# Nanobody substitutions against a Nudix hydrolase domain protein

The surface our nanobody covers is a helix, a neighbouring strand and the loops around them, where charged side chains mix with hydrophobic patches. It belongs to a Nudix hydrolase domain-containing protein from Morganellaceae. Every structure and binding effect here comes from computation, and none from measurement.

Here is the target: MINEYKHFTATAMIRNSKGEFLLHKHPKLGFWLPPGGHIETNEEPQDAVIREVLEETGLACRVVDCAYPMKNKVSNSKHVHVLPMPLAILKEFIADNKKGDHWHIDMIYLCELITPNVMPDSTFCWIPFDEMSSLDIPDDVIELASMVNTYHTLNHTMFDSHD

And here is the starting nanobody: QVQLQESGGGLVQAGGSLRLSCAGSGRSLSSYFMAWFRQAPGKEREFVSSILWSDDRTVYRDSVKGRFTIARDNAANAVYLQMNSLKPEDTAVYYCAAWDTYGRELYWGQGTQVTVSS

This is the structural model for those sequences.
């Protein structure tokens, strides 16, 4: 029987100006993955992704609000705060020999670095999109990177005809 | 507009302590992510510590965990970095930064020099 135990996680897709993505070979899982980790008790998901990027890479980032352009939307008020929309939400199977197999409900945020001239701390490196398929990398990571590239094109086309 | 002013740097012997301050003016710092970065001569700027705005959750670079403590004082509109058990490798210019979730605002201080002699 597959274990239905679930962890909530936040993951950052970070693309630089050269179109490269911030990835590392995960020390436990062995695949090339973006930065991310568990959303802690009482932690908001967008804060979790910023925290995980700081912890794992030493880089500060901002979250891009990937909200679909709707004519009517929920407004911020005294009692209701609209949070940034993730790029995607995935249910991911995690094989774990020590803690047992389980699932991540993974909130995937599009993030951008805000700390100029700060190099990643640890084993993270910038991977060109066209080189990702030569790595031991999950298909969904490549698909997410493709979505980020498309998102950039659509937003550039929709919002800035003179850019 | 927010202006950030660092203070509290100086010369200290190895094993000593310093307390850095980052004072904000213009707006409350309580709505920003706050972080300390440092840059040694000839090296890239690196992350030191951060305090998150929403619940004051803290983050530390591994090499400073247990020695440095970041704290926010909303009444003083300031963030502090208590640095204990200082080592010569902690010698750097220390910078304070503040930003929001969407990165629409990003502010840096001018830096304060910390020098740890052996």
């Amino acid at each position: 029987m597959i274990n239905e135990y679930k962890h909530f996680t936040a993951t950052a897709m970070i693309r630089n100006s050269k179109g490269e993505f911030l990835l590392h070979k995960h020390p436990k899982l062995g695949f090339w993955l973006p930065p991310g980790g568990h959303i802690e008790t009482n932690e908001e998901p967008q804060d979790a992704v910023i925290r995980e990027v700081l912890e794992e890479t030493g880089l500060a980032c901002r979250v891009v609000d990937c909200a679909y352009p709707m004519k009517n939307k929920v407004s911020n008020s005294k009692h209701v705060h609209v949070l940034p929309m993730p790029l995607a939400i995935l249910k991911e199977f995690i094989a774990d020999n020590k803690k047992g197999d389980h699932w991540h409900i993974d909130m995937i945020y599009l993030c951008e670095l805000i700390t100029p001239n700060v190099m990643p701390d640890s084993t993270f490196c910038w991977i060109p999109f066209d080189e990702m398929s030569s790595l031991d990398i999950p298909d969904d990571v490549i698909e997410l990177a493709s979505m980020v590239n498309t998102y950039h094109t659509l937003n550039h086309t929709m919002f800035d005809s003179h850019d | 507009q927010v202006q950030l002013q660092e203070s509290g740097g100086g010369l200290v012997q190895a094993g000593g302590s310093l307390r850095l301050s980052c004072a904000g003016s213009g707006r409350s710092l309580s709505s920003y992510f706050m972080a300390w970065f440092r840059q040694a001569p000839g090296k890239e700027r690196e992350f030191v510590s951060s305090i998150l705005w929403s619940d004051d959750r803290t983050v530390y670079r591994d090499s400073v965990k247990g020695r440095f403590t970041i704290a926010r004082d909303n009444a003083a509109n300031a963030v502090y970095l208590q640095m204990n058990s200082l080592k010569p490798e902690d010698t750097a210019v220390y910078y304070c930064a503040a930003w929001d979730t969407y990165g629409r605002e990003l502010y840096w201080g001018q830096g304060t020099q910390v020098t740890v002699s052996s």

Numbering is sequential along each chain, and residues are the binder's unless I call them the target's. Each mutant is compared with its parent, the best design so far.

1. F33Y/R57K/T101V is flagged as a predicted affinity gain. In CDR1, Y33 keeps the contact with target I50 and adds a hydrogen bond to target D47. In CDR2, K57 moves the salt bridge from target E43 to E40. In CDR3, V101 keeps its backbone hydrogen bond to target V63 and, with a methyl replacing a hydroxyl, also meets target P84. Any of these could help, and all go forward.

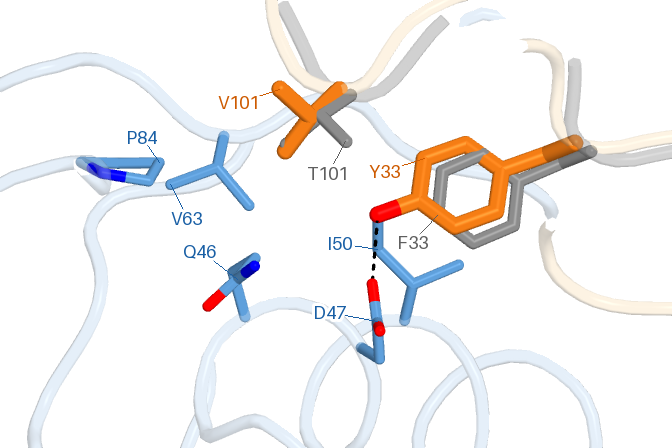
T101V and F33Y near target D47, I50, V63 and P84, with old side chains gray, new ones orange and target residues blue. Here and below, any dashes link polar atoms that lie close in one sampled model; the text counts only contacts that most of the models share.

2. For the L52Q/W53H/G103Q mutant, predicted affinity falls sharply. In the parent, L52 lies against target R51, while W53 and G103 only graze the surface. Glutamine may spoil nonpolar packing along that arginine's stem, but the mutant gives no reliable complex to inspect. We keep the parent.

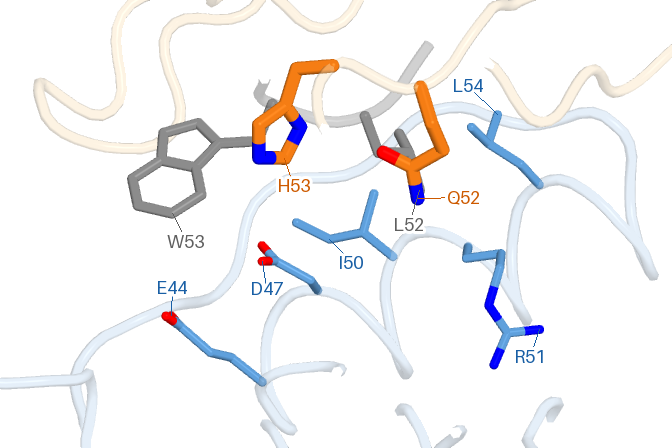
L52Q and W53H near target E44, D47 and R51.

3. Swapped into the parent, W53A boosts predicted binding. The tryptophan only brushes target E44 and D47. With alanine there, neighbouring S54 gains a backbone hydrogen bond to target D47, although D55 also comes near that like charge. Removing bulk may let CDR2 settle against the helix. This becomes the parent.

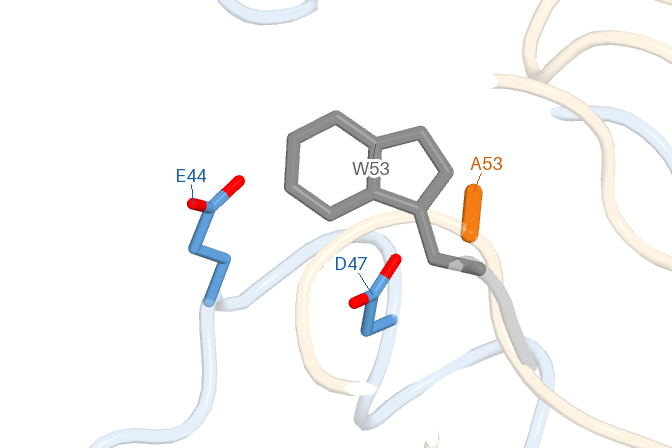
W53A beside target E44 and D47.

4. Upon Y33N/W99I/V101T, the complex is predicted to form far less readily, with no dependable binding mode. The parent's W99 rests on target A60 and I114 and hydrogen-bonds to the backbone of target C61. An isoleucine side chain cannot donate that bond, and N33 lacks the ring that covers target I50. Either loss could matter, so these stay behind along with T101.

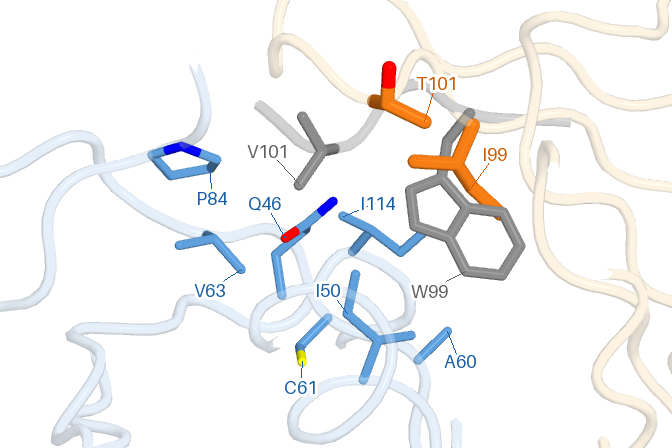
V101T and W99I laid onto the parent's pose, near target A60, C61, V63 and I114.

5. V59N/L106R is flagged for a large predicted affinity loss. In the parent, V59 sits against target R51, L54 and E55, and L106 of CDR3 against target I114. Polar replacements probably suit these packing sites poorly, though the mutant cannot be placed with confidence.

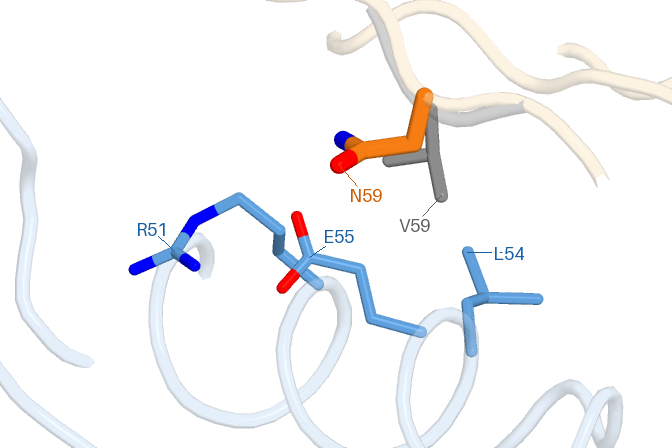
V59N laid onto the parent's pose, near target R51, L54 and E55.

6. For S54Y/K57N/W99L, computed affinity drops steeply, and no trustworthy complex emerges. The substitutions remove the small hydroxyl side chain that bonds to target D47, the charge that pairs with target E40, and the indole that bonds to target C61. We cannot divide the blame among them.

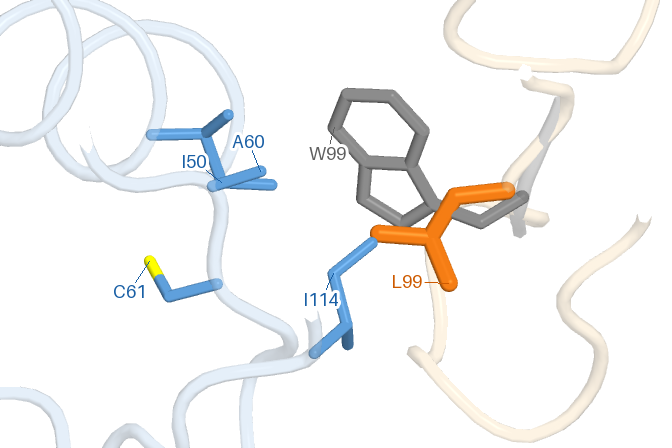
W99L laid onto the parent's pose, near target A60, C61 and I114.

7. Introduced into the parent, L29F/W99S/V101N severely impairs predicted binding, leaving the docking uncertain. L29 has no steady target contact, whereas W99 and V101 both hold the target's strand. I suspect the loss of their hydrophobic surface, although an effect of F29 on the shape of CDR1 remains possible.

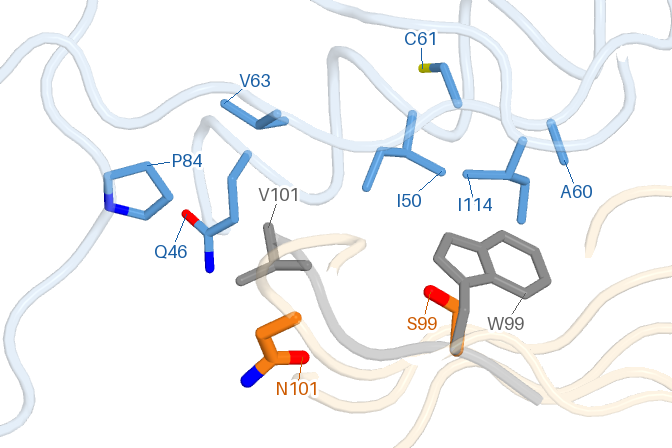
V101N and W99S laid onto the parent's pose, near target C61, V63, P84 and I114.

8. With G103F alone, the complex is expected to form much less readily, and no convincing arrangement is found. G103 scarcely reaches target R62, so lost contacts don't explain this. Perhaps the ring has no room, or CDR3 needs a backbone shape that glycine adopts easily.

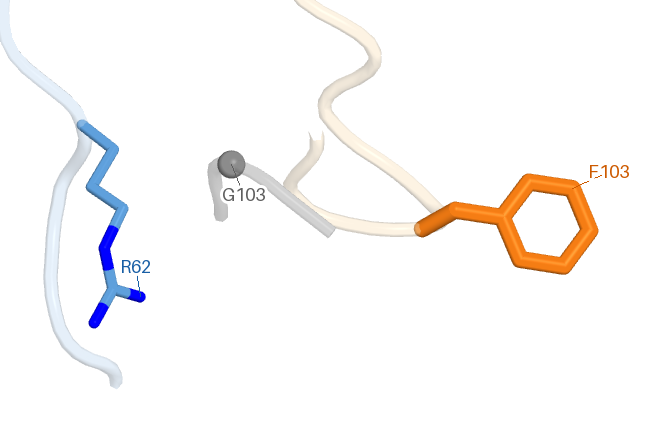
G103F laid onto the parent's pose, beside target R62.

9. S50K/V59K/Y102W is flagged for a major loss of predicted affinity, without a credible pose. The parent's S50 and V59 both lie by target L54, an awkward neighbour for two lysines. Y102 fits against target D65 and P84, where tryptophan might be too large. Neither explanation is tested separately.

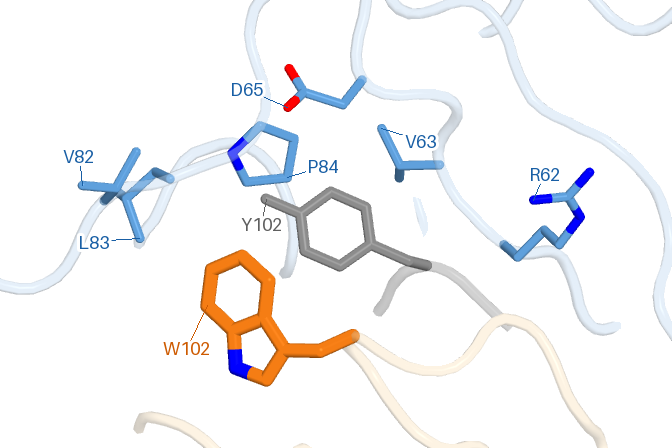
Y102W laid onto the parent's pose, near target R62, D65 and P84.

10. For the L106A mutant, predicted affinity falls far below the parent's. Alanine still touches target I114, and CDR3 even gains hydrogen bonds to target V82 and R62, while S54 loses its backbone bond to target D47. A methyl group probably covers too little of the isoleucine, so a contact can survive yet contribute less.

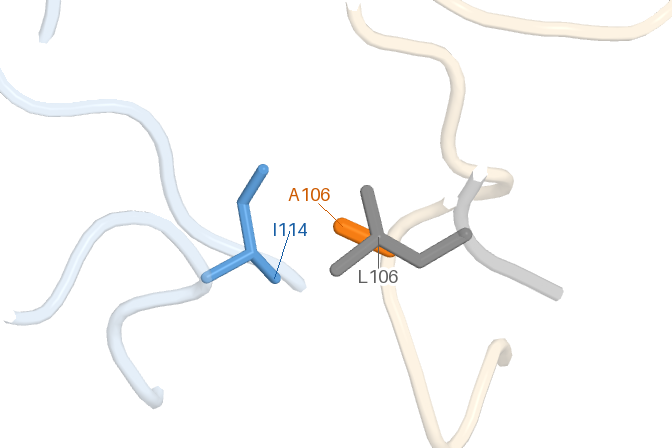
L106A beside target I114.

11. Swapped into the parent, L52R/Y102R/L106A greatly weakens modelled binding. The binder shifts, and none of the substituted positions keeps a steady contact. In the old pose, the new arginines would sit by target R51 and R62, so repulsion is plausible, but L106A is already damaging alone. The parent stays.

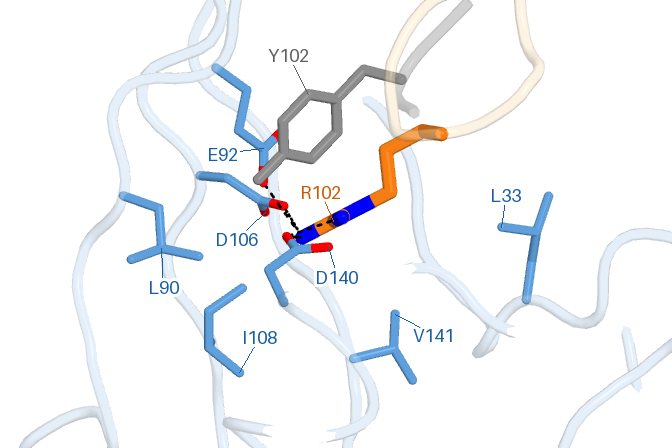
Y102R with the old binder laid onto the new pose, near target L90, E92, D106 and D140.

12. Upon K57R/L106I, the complex is predicted to form more readily. The restored R57 trades the salt bridge with target E40 for one with target E43 and hydrogen-bonds to the backbone of target T41, despite the nearby positive charge of target R51. I106 keeps a leucine-sized hydrophobe on target I114. Either could supply the gain, and we carry both forward.

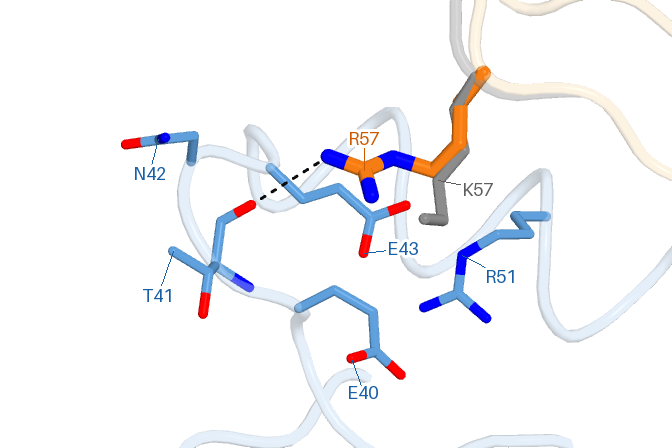
K57R among target E40, T41, E43 and R51.

13. A53L/V59L/Y102M is flagged as leaving predicted affinity about level. L53 still only skims target D47, and L59 keeps valine's partners on the helix. M102 preserves the backbone bond to target R62 and the contacts with target D65 and P84. These sites seem to tolerate some hydrophobic alternatives, but we keep the parent.

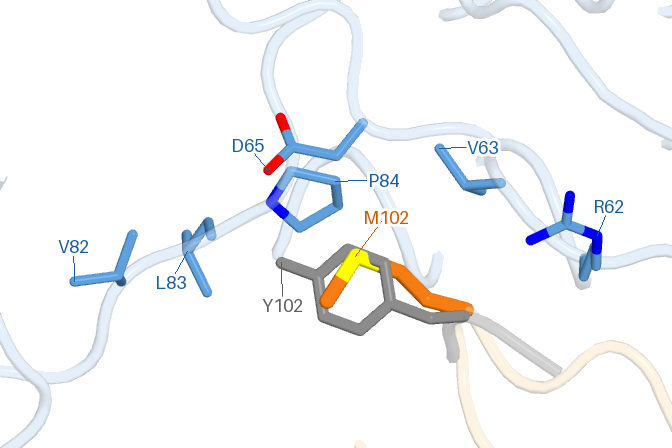
Y102M near target R62, D65 and P84.

14. For A53G/D55N, predicted affinity falls. N55 removes a like charge near target D47 and bonds to the backbone of target N42, which sounds helpful. However, S54 loses its hydrogen bonds to target D47, and L52 moves off that residue toward target I50 and L54. Glycine may loosen CDR2, though its effect is not isolated.

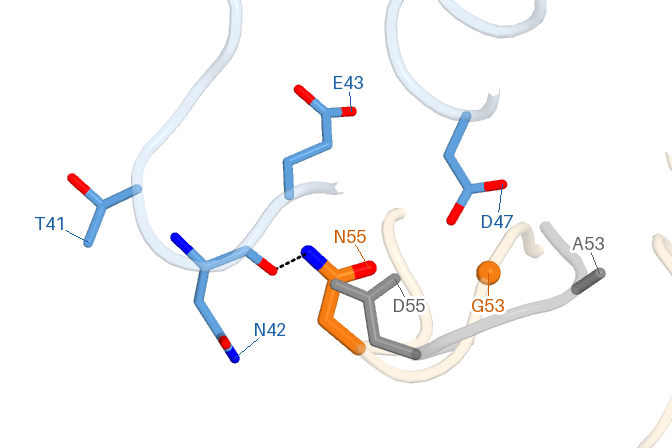
D55N and A53G near target N42 and D47.

15. Placed in the parent, Y33R/L52Y strongly impairs predicted binding, and the binder finds no reliable position. Arginine might seem a natural partner for target D47, but Y33 already bonds to it while covering target I50. Tyrosine at 52 may also crowd the space leucine occupies by target D47 and R51.

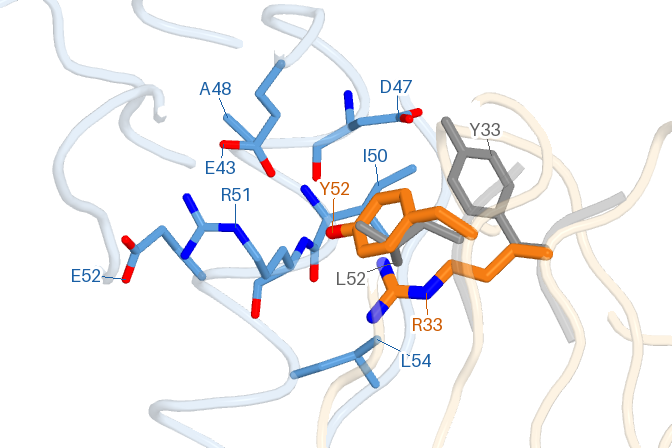
L52Y and Y33R laid onto the parent's pose, near target D47, I50 and R51.

16. With R57K/V59Y, the modelled complex forms far less readily. K57 returns to target E40, giving up target T41 and E43. Y59 loses valine's contact with target L54, and S54 loses some hydrogen bonding. Since earlier parents carry K57, I suspect the bulky tyrosine more.

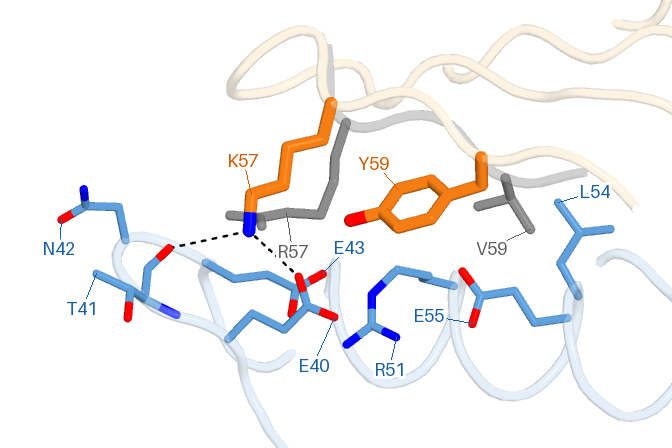
R57K and V59Y near target E40, E43, R51, L54 and E55.

17. S50Q is flagged as a predicted affinity loss. Serine hardly reaches target L54, and glutamine does lie against it. But F47 loses target G58, L52 loses target R51, and S54 loses its bond to target E44, despite gains elsewhere. The longer side chain may push its neighbours off the surface, and the parent stands.

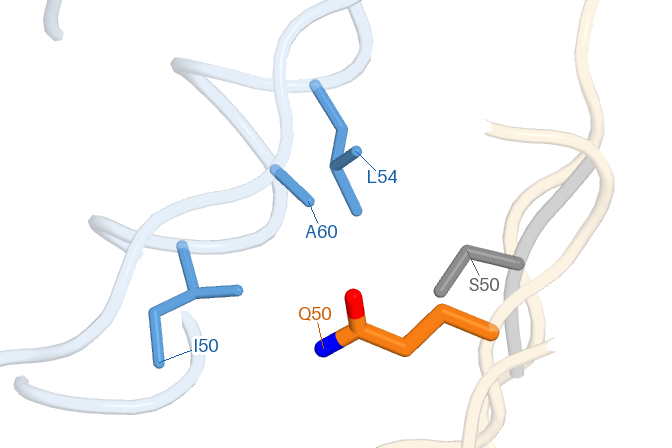
S50Q near target I50, L54 and A60.

The best design overall is therefore mutant 12, which is predicted to bind far better than the start. It carries F33Y/W53A/T101V/L106I, with position 57 back at its original arginine.

Here is its sequence: QVQLQESGGGLVQAGGSLRLSCAGSGRSLSSYYMAWFRQAPGKEREFVSSILASDDRTVYRDSVKGRFTIARDNAANAVYLQMNSLKPEDTAVYYCAAWDVYGREIYWGQGTQVTVSS

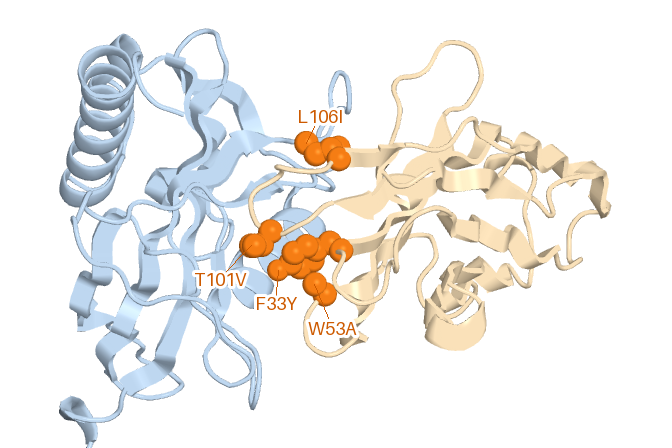
The final complex, with the target pale blue, the binder pale orange and the side chains that differ from the start as orange spheres.

So what does this target want from a binder? Along its strand and nearby loops, the predictions favor a hydrophobic CDR3 that also makes hydrogen bonds: W99 reaching the backbone of target C61, V101 pairing with target V63, tyrosine or methionine at 102, and isoleucine or leucine at 106 against target I114. Along the helix, they favor Y33 and S54 bonding to target D47, leucine at 52, and valine or leucine at 59. R57 and framework R61 supply salt bridges to target E43 and D121, though the framework contacts go untested.

The predictions also favor small residues beside these contacts, namely S50, A53 and G103, with leucine apparently tolerated at 53. The clearest things to avoid, each isolated by a single substitution, are glutamine at 50, tryptophan at 53, phenylalanine at 103 and alanine at 106. The combined mutants argue, less directly, against replacing W99 or putting polar or charged side chains where aliphatic ones meet the target.